# Nanobody edits at the surface of a Capnocytophaga immunity protein

The target is the Immunity MXAN-0049 protein domain-containing protein from Capnocytophaga.

Target sequence: MCYKISQFYKRDVSFAYSEAQNPISWLDFFSGEKLNIEASLVFIVDRLDTYLHTYDILPTIGAPLVSSRFRNLFLHLVDKEEIEFFPAHIVDKKGNHDDTFFALNILQLIPCLDKEKSIFEIDEDNYYSIKKWFIETQKMESYSIVRMKEHSSYIIVSEEFKNICEREKLKGFNFTEEGYSIWR

Starting nanobody (VHH) sequence: EVQLVESGGGLVQPGGSLRLSCAASGRIISILGSAWYRQAPGKGRELVAGISIDGSTRYADSVKGRFTISRDNAKNTLYLQMNSLRPEDTAVYYCVALILISSEEDEEETEVGLYWGQGTLVTVSS

Predicted structure:
Amino acid sequence: MCYKISQFYKRDVSFAYSEAQNPISWLDFFSGEKLNIEASLVFIVDRLDTYLHTYDILPTIGAPLVSSRFRNLFLHLVDKEEIEFFPAHIVDKKGNHDDTFFALNILQLIPCLDKEKSIFEIDEDNYYSIKKWFIETQKMESYSIVRMKEHSSYIIVSEEFKNICEREKLKGFNFTEEGYSIWR
Amino acid sequence: EVQLVESGGGLVQPGGSLRLSCAASGRIISILGSAWYRQAPGKGRELVAGISIDGSTRYADSVKGRFTISRDNAKNTLYLQMNSLRPEDTAVYYCVALILISSEEDEEETEVGLYWGQGTLVTVSS
Repeated sequence: MCYKISQFYKRDVSFAYSEAQNPISWLDFFSGEKLNIEASLVFIVDRLDTYLHTYDILPTIGAPLVSSRFRNLFLHLVDKEEIEFFPAHIVDKKGNHDDTFFALNILQLIPCLDKEKSIFEIDEDNYYSIKKWFIETQKMESYSIVRMKEHSSYIIVSEEFKNICEREKLKGFNFTEEGYSIWR
Repeated sequence: EVQLVESGGGLVQPGGSLRLSCAASGRIISILGSAWYRQAPGKGRELVAGISIDGSTRYADSVKGRFTISRDNAKNTLYLQMNSLRPEDTAVYYCVALILISSEEDEEETEVGLYWGQGTLVTVSS
């Protein structure tokens, strides 16, 4: 069984990738390609709060932001060329900063949508608008974490990935099962 | 469903101007990030301009000072003002957006999706 990940946080907040202050566009994190970045990536938040360091993934616009603990747990996925990490520099509107998080780039863009079980529409550019999603399990056998090629905002993970996150009590992840539909 | 529809392309002489629009439709709660990309014949898509939710912008070096990205969040519309156009600006221009949408059946059910428009052709030639 596969899962789609999303984030939650104690308050309504987003950590926004700064288009102006970074060497690459936010959209480059959706391509599945390695990025050649030698600087910390800047993210903007309204304020740094006391909850921040209890989280292992943050609600972001652009690349996901993950804790050092997440990075240490999943270093083997770097060796497998499934992910890469970049240091992040989070700045609030008062100029306070945090440097303890990493931007996560997912290197596998996989056409893993089960087209027989799923409900979707295809636009003029072959982009998928998905109403109900199932994963073609064979496509995921070699991977722990991917972006779905048919709709690259979907980050799909293996059951083992989810089990590690839950066993280690990583905070901030939501895992949605296959067959979920926002449209019912 | 969410749709992004570009308009404003056409044929223009070098030194001319065009204003592209990209209107988003559907059950949109908010647009979280957006950009214009272009694709010239025989080339890959390249970033022209991007804008994040906080209003910060990025431009390709080849268009800085000539092009301006803007948005109207109340109208769910992204704009690209293109001035001092050159023949090398000839391309199909695409808008792209990361959009928070709501369910038609239950407005409290939401999802984030990445959506592309169909493209609008800009031709710069004398």

The site centres on a hydrophobic target helix bearing W26, L27 and F30, which the binder covers with framework and CDR3 side chains. CDR2 follows the preceding target loop, Y17 to S25, while CDR3 also reaches the target's K4, its loop from H151 to Y154, and its C-terminal I182, W183 and R184.

Numbering is sequential along each chain and follows no antibody scheme. All structures and effects on binding described here are computed predictions, with no laboratory measurement behind them. Each variant is made from and compared with the template, the best design so far.

## 1. S52->Y + T110->I

The variant S52->Y + T110->I scores far below the template. In the starting binder, S52 of CDR2 hydrogen-bonds to the backbone of target Y17, and T110 of CDR3 only grazes target I182. The variant cannot be placed reliably on the target. Tyrosine may be too large for the serine's space, but either edit could be responsible.

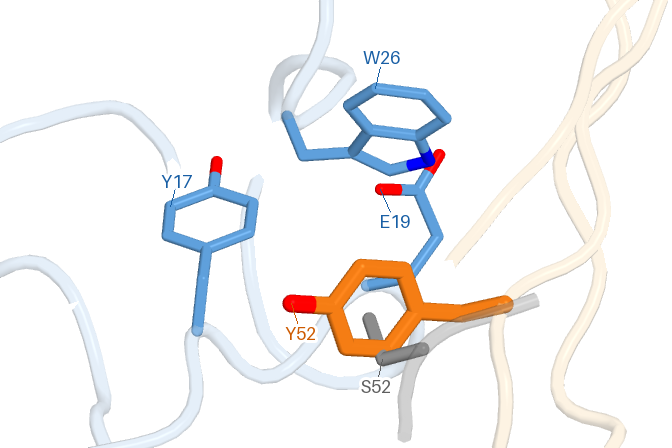
Binder S52->Y is shown with target Y17, E19 and W26, with the old side chain gray, the new one orange and target residues blue. Only one of the repeated predictions is pictured each time, with dashes for its possible hydrogen bonds; the discussion ignores those that don't recur across predictions.

## 2. I101->V + S102->A

With I101->V + S102->A, the design scores below the template. Binder I101 rests against target W183, and S102 lightly meets target I182. Neither smaller replacement keeps a consistent contact, suggesting that this part of CDR3 needs enough reach to cover the target's hydrophobic C-terminal residues.

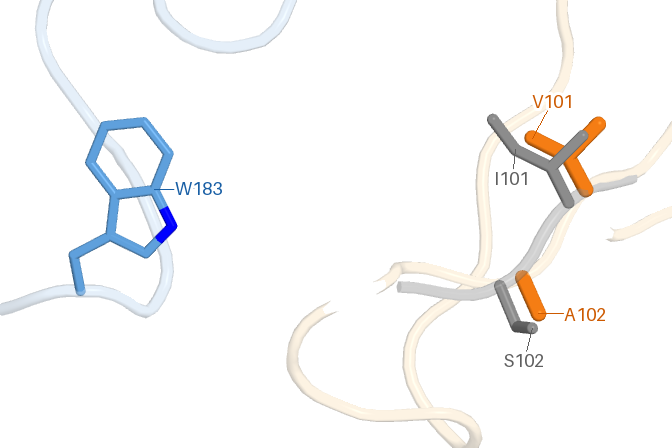
Binder I101->V + S102->A is shown with target W183.

## 3. D106->W + E111->F

The pair D106->W + E111->F scores below the template. Binder W106 gains a contact with target Y180 that the aspartate lacks. Binder F111 still lies against target I182, but gives up the glutamate's salt bridge to K4 and its contacts with Y154. Binder S103 and Y115 also lose packing. The added aromatic surface apparently does not repay these losses.

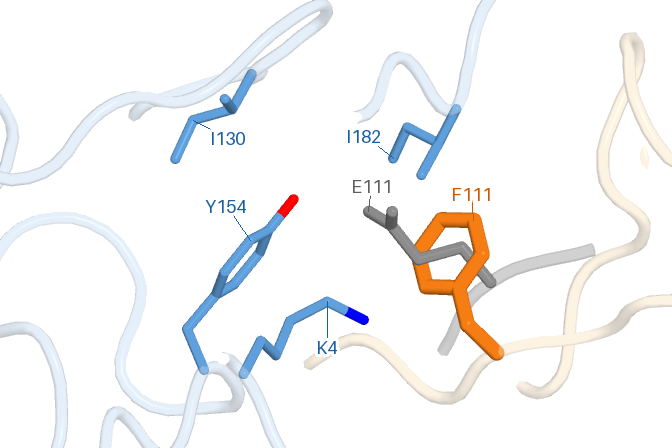
Binder E111->F is shown with target K4, I130, Y154 and I182.

## 4. I101->V + V112->P

Combining I101->V + V112->P gives a variant that scores below the template. Binder P112 preserves the backbone hydrogen bond to target S153, and binder Q118 gains one to target D125. However, V101 again loses target W183. This recurrence suggests that isoleucine's extra carbon matters, although the edit is never made alone.

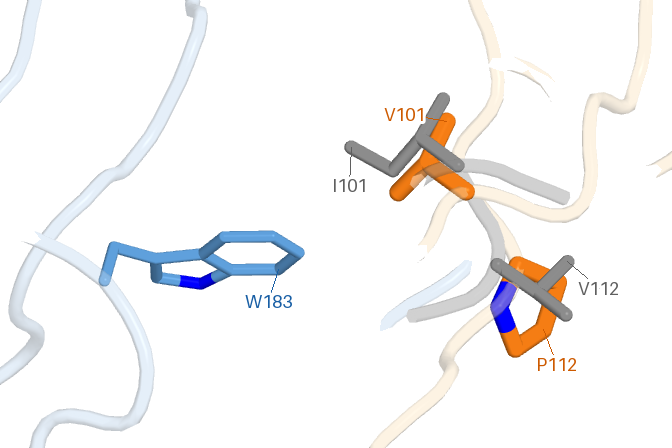
Binder V112->P + I101->V is shown with target W183.

## 5. S56->G + G113->Q

The variant S56->G + G113->Q scores above the template, and both edits are carried forward. In CDR2, G56 gives up the serine's hydrogen bond to the backbone of target E19. In CDR3, G113 only skims target H151 and S153, whereas Q113 extends this light contact to Y154, I182 and W183.

Elsewhere, binder R58 gains a hydrogen bond to the backbone of target I24, and binder Y94 gains one to target D125. Binder S52 and E111 lose their bonds to target Y17 and Y154, respectively. Glycine may let CDR2 resettle while glutamine fills a gap, but the mixed changes single out neither edit.

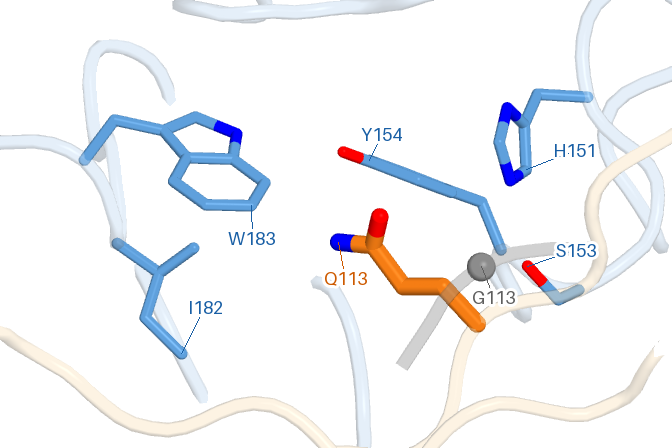
Binder G113->Q is shown with target H151, S153, Y154, I182 and W183.

## 6. R58->Y + Y115->I

With R58->Y + Y115->I, the design scores far below the template. Binder R58 forms a salt bridge with target E19 and hydrogen-bonds to the backbone of E19, N22 and I24. Binder Y115 has only glancing contact with target Y127, H151 and W183. No dependable arrangement emerges for the variant. Losing arginine is the likelier cause, since tyrosine supplies neither its charge nor its array of hydrogen-bond donors.

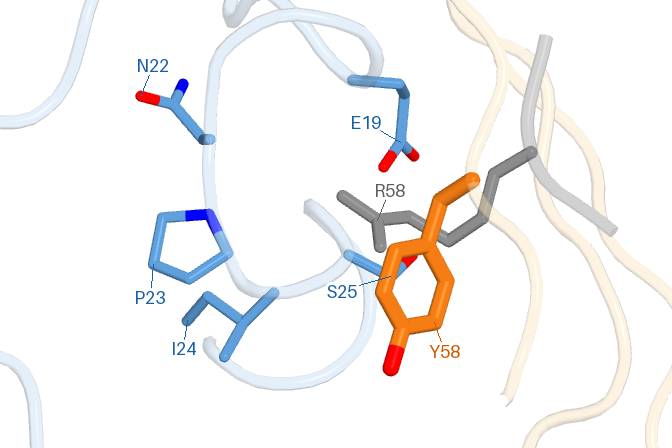
Binder R58->Y is shown with target E19, N22, P23, I24 and S25.

## 7. E104->F + Y115->F

The pair E104->F + Y115->F scores about level with the template, which is retained. Both positions remain peripheral: binder F104 stays near target I182 but leaves R184, and binder F115 brushes target Y127 and S129. Binder E111 regains its hydrogen bond to target Y154, while framework contacts with target W183 and D125 are lost. Such gains and losses may cancel.

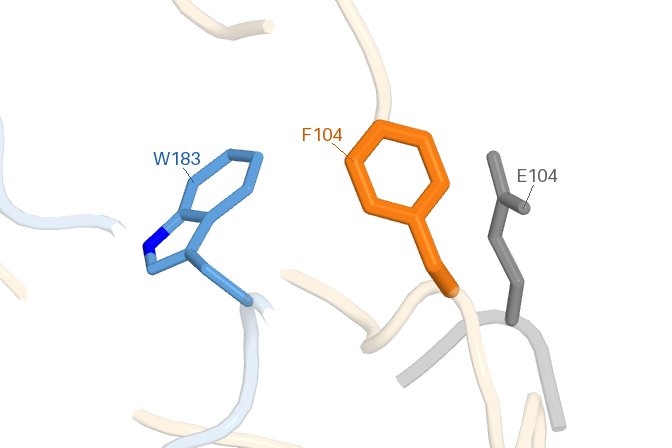
Binder E104->F is shown with target W183, with the old binder laid onto the new pose.

## 8. S34->W + E111->Q

The variant S34->W + E111->Q scores far below the template. Binder S34 sits close to target W26, where a tryptophan could crowd the helix. Glutamine at 111 keeps the glutamate's shape but removes the charge that pairs with target K4. Both explanations are inferences, as the variant's placement is uncertain.

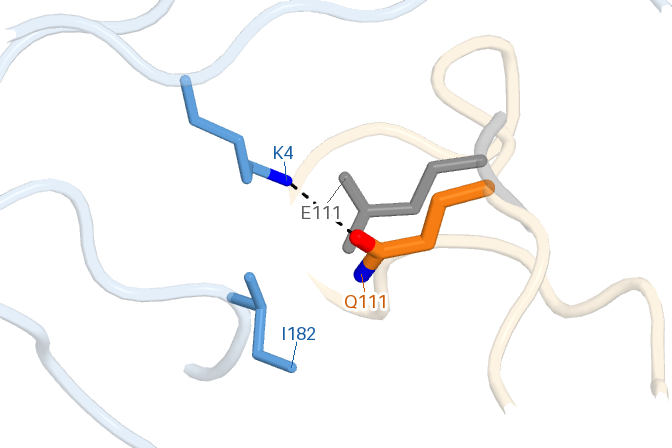
Binder E111->Q is shown with target K4 and I182.

## 9. I53->L + Q113->N

Together, I53->L + Q113->N score far below the template. Leucine alters the branching of a CDR2 side chain that leans on target I61, and asparagine shortens the one lying between target H151 and the C-terminal residues. The complex is no longer predicted with confidence, and the modest original contacts do not explain so large a drop.

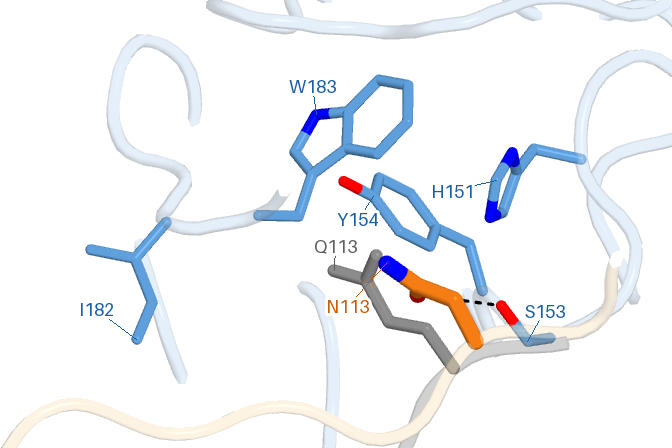
Binder Q113->N is shown with target H151, S153, Y154, I182 and W183.

## 10. E109->P + Q113->K

With E109->P + Q113->K, the design scores far below the template. Binder E109 hydrogen-bonds to target Y180 and forms a salt bridge with R184. Proline can do neither and restricts the backbone, while lysine at 113 brings a positive charge to a partly hydrophobic patch. The variant has no reliable placement from which to separate these effects.

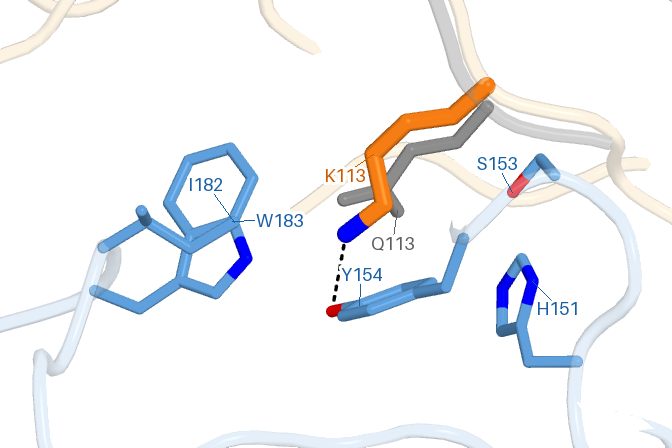
Binder Q113->K is shown with target H151, S153, Y154, I182 and W183.

## 11. E109->P + E111->D

The pair E109->P + E111->D scores below the template. Binder P109 loses target Y180 and R184. Binder D111 keeps the salt bridge to target K4 but no longer lies against I182, and framework V2 and R45 lose target W183 and D125, respectively. Keeping the charge at 111 seems insufficient when the surrounding contacts recede.

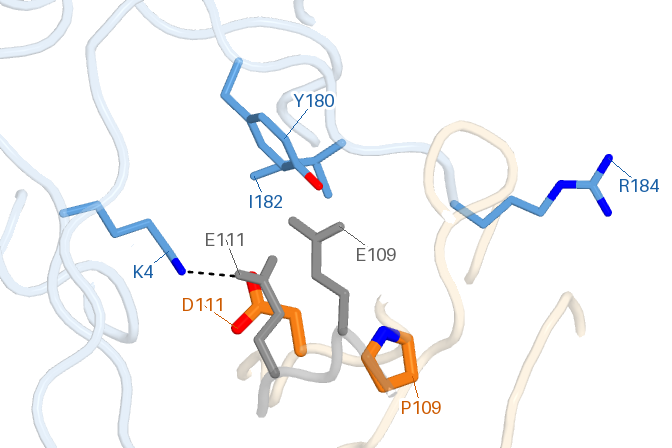
Binder E111->D + E109->P is shown with target K4, Y180, I182 and R184.

## 12. D54->E + T110->I

The variant D54->E + T110->I scores far below the template. Binder position 54 meets target I44 with either acid, and I110 loses only a faint contact with target I182. Framework V2 and R45 again lose their partners. These changes hardly explain the size of the drop. T110->I also appears in variant 1, which makes it a suspect, perhaps through an effect on the shape of CDR3.

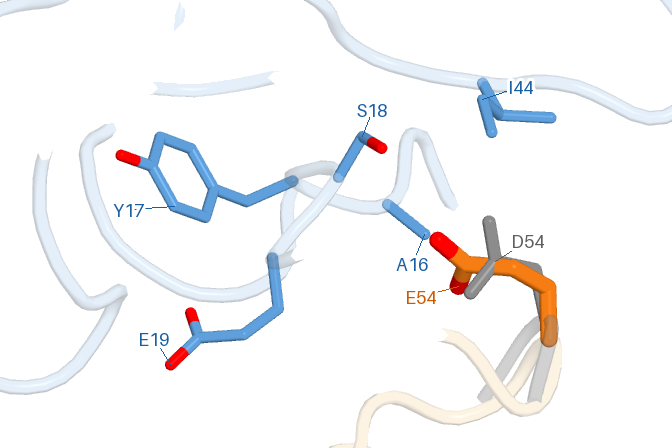
Binder D54->E is shown with target A16, Y17, S18, E19 and I44.

## 13. S34->A + E109->P

Combining S34->A + E109->P yields a design that scores below the template. Binder A34, like the serine, just reaches target W26. Binder P109 exchanges the bonds to target Y180 and R184 for a marginal contact with I182, and framework R45 loses target D125. Every variant containing P109 scores lower, so the proline is the more plausible liability.

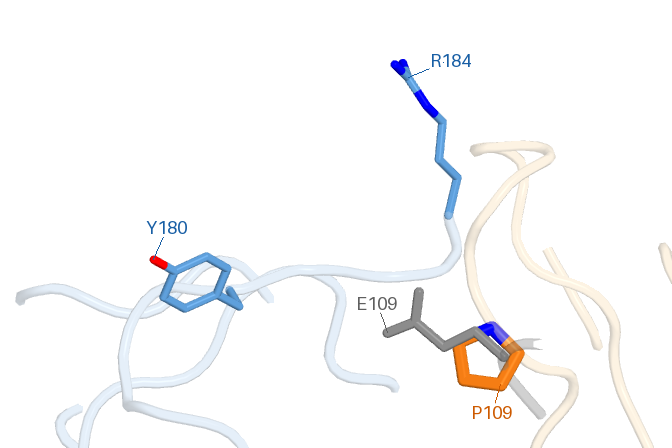
Binder E109->P is shown with target Y180 and R184.

## 14. G33->A + S34->A

The pair G33->A + S34->A scores far above the template and is carried forward. Both CDR1 positions previously only graze target W26. Now A33 presses against it, and the backbone of A34 hydrogen-bonds to it. Binder S52, R58 and Y115 also gain packing with target E19, P23 and H151, respectively.

The added methyl at 33 plausibly fills a gap beside the tryptophan and steadies the backbone. S34->A does not produce this hydrogen bond in variant 13, which points to A33 or to the two alanines acting together.

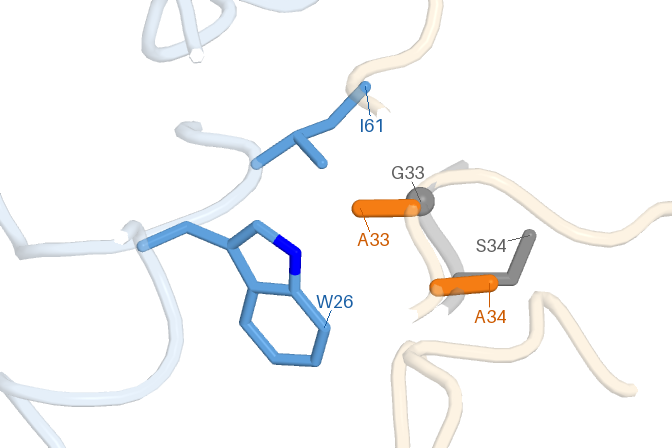
Binder G33->A + S34->A is shown with target W26 and I61.

## 15. I51->Y + E109->Y

With I51->Y + E109->Y, the design scores above the template and replaces it. Binder I51 has only slight contact with target E19 and W26, whereas Y51 hydrogen-bonds to W26 through its backbone, and A34 loses its own bond to that residue. Binder Y109 trades a hydrogen bond to target Y180 for packing against it, and keeps contact with I182. An aromatic ring may suit this hydrophobic pair.

In CDR2, S52 and G55 gain hydrogen bonds along target Y17 to E19, although I53 leaves target I61. The improvement cannot be assigned to either tyrosine alone.

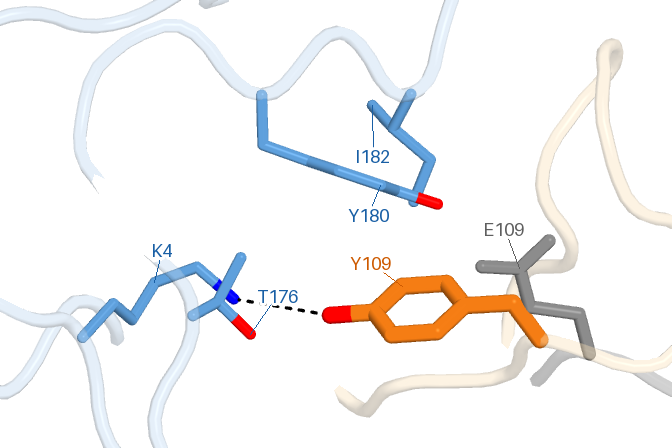
Binder E109->Y is shown with target K4, T176, Y180 and I182.

## Final design

The best design is variant 15, which carries G33->A + S34->A + I51->Y + S56->G + E109->Y + G113->Q. It scores far above the start, and its interface is predicted with confidence.

Final sequence: EVQLVESGGGLVQPGGSLRLSCAASGRIISILAAAWYRQAPGKGRELVAGYSIDGGTRYADSVKGRFTISRDNAKNTLYLQMNSLRPEDTAVYYCVALILISSEEDEEYTEVQLYWGQGTLVTVSS

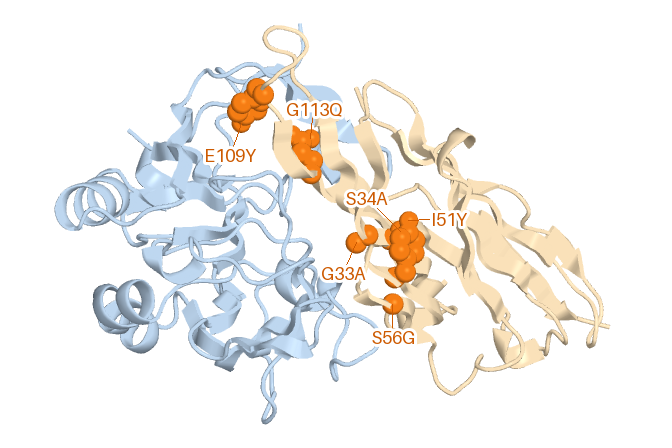
The final complex is shown with the target pale blue, the binder pale orange and side chains that differ from the start as orange spheres.

## What the target wants from a binder

Because every edit comes paired with another, preferences at single positions are inferred. At the target helix, the predictions favor a close hydrophobic cover. Binder Y37, V96, L98, L114 and W116, none of them varied, provide most of it. Alanines at binder 33 and 34 suit the space beside target W26.

Along the target loop around E19, the predictions favor hydrogen bonds to the backbone. These come from binder S52, the G55 backbone and especially R58, whose positive charge also pairs with target E19. Binder Y51 and G56 accompany this arrangement.

In CDR3, they favor isoleucine at 101 against target W183, and glutamate at 111 to reach both target K4 and I182. Tyrosine suits 109 beside target Y180, so an acid is not essential there. A long, neutral glutamine suits 113, where it ends up hydrogen-bonded to target Y154.

The predictions disfavor variants with large aromatics at binder 34 or 52, proline at 109, isoleucine at 110, or asparagine or lysine at 113. The same holds for variants that shorten I101 or replace R58 or E111.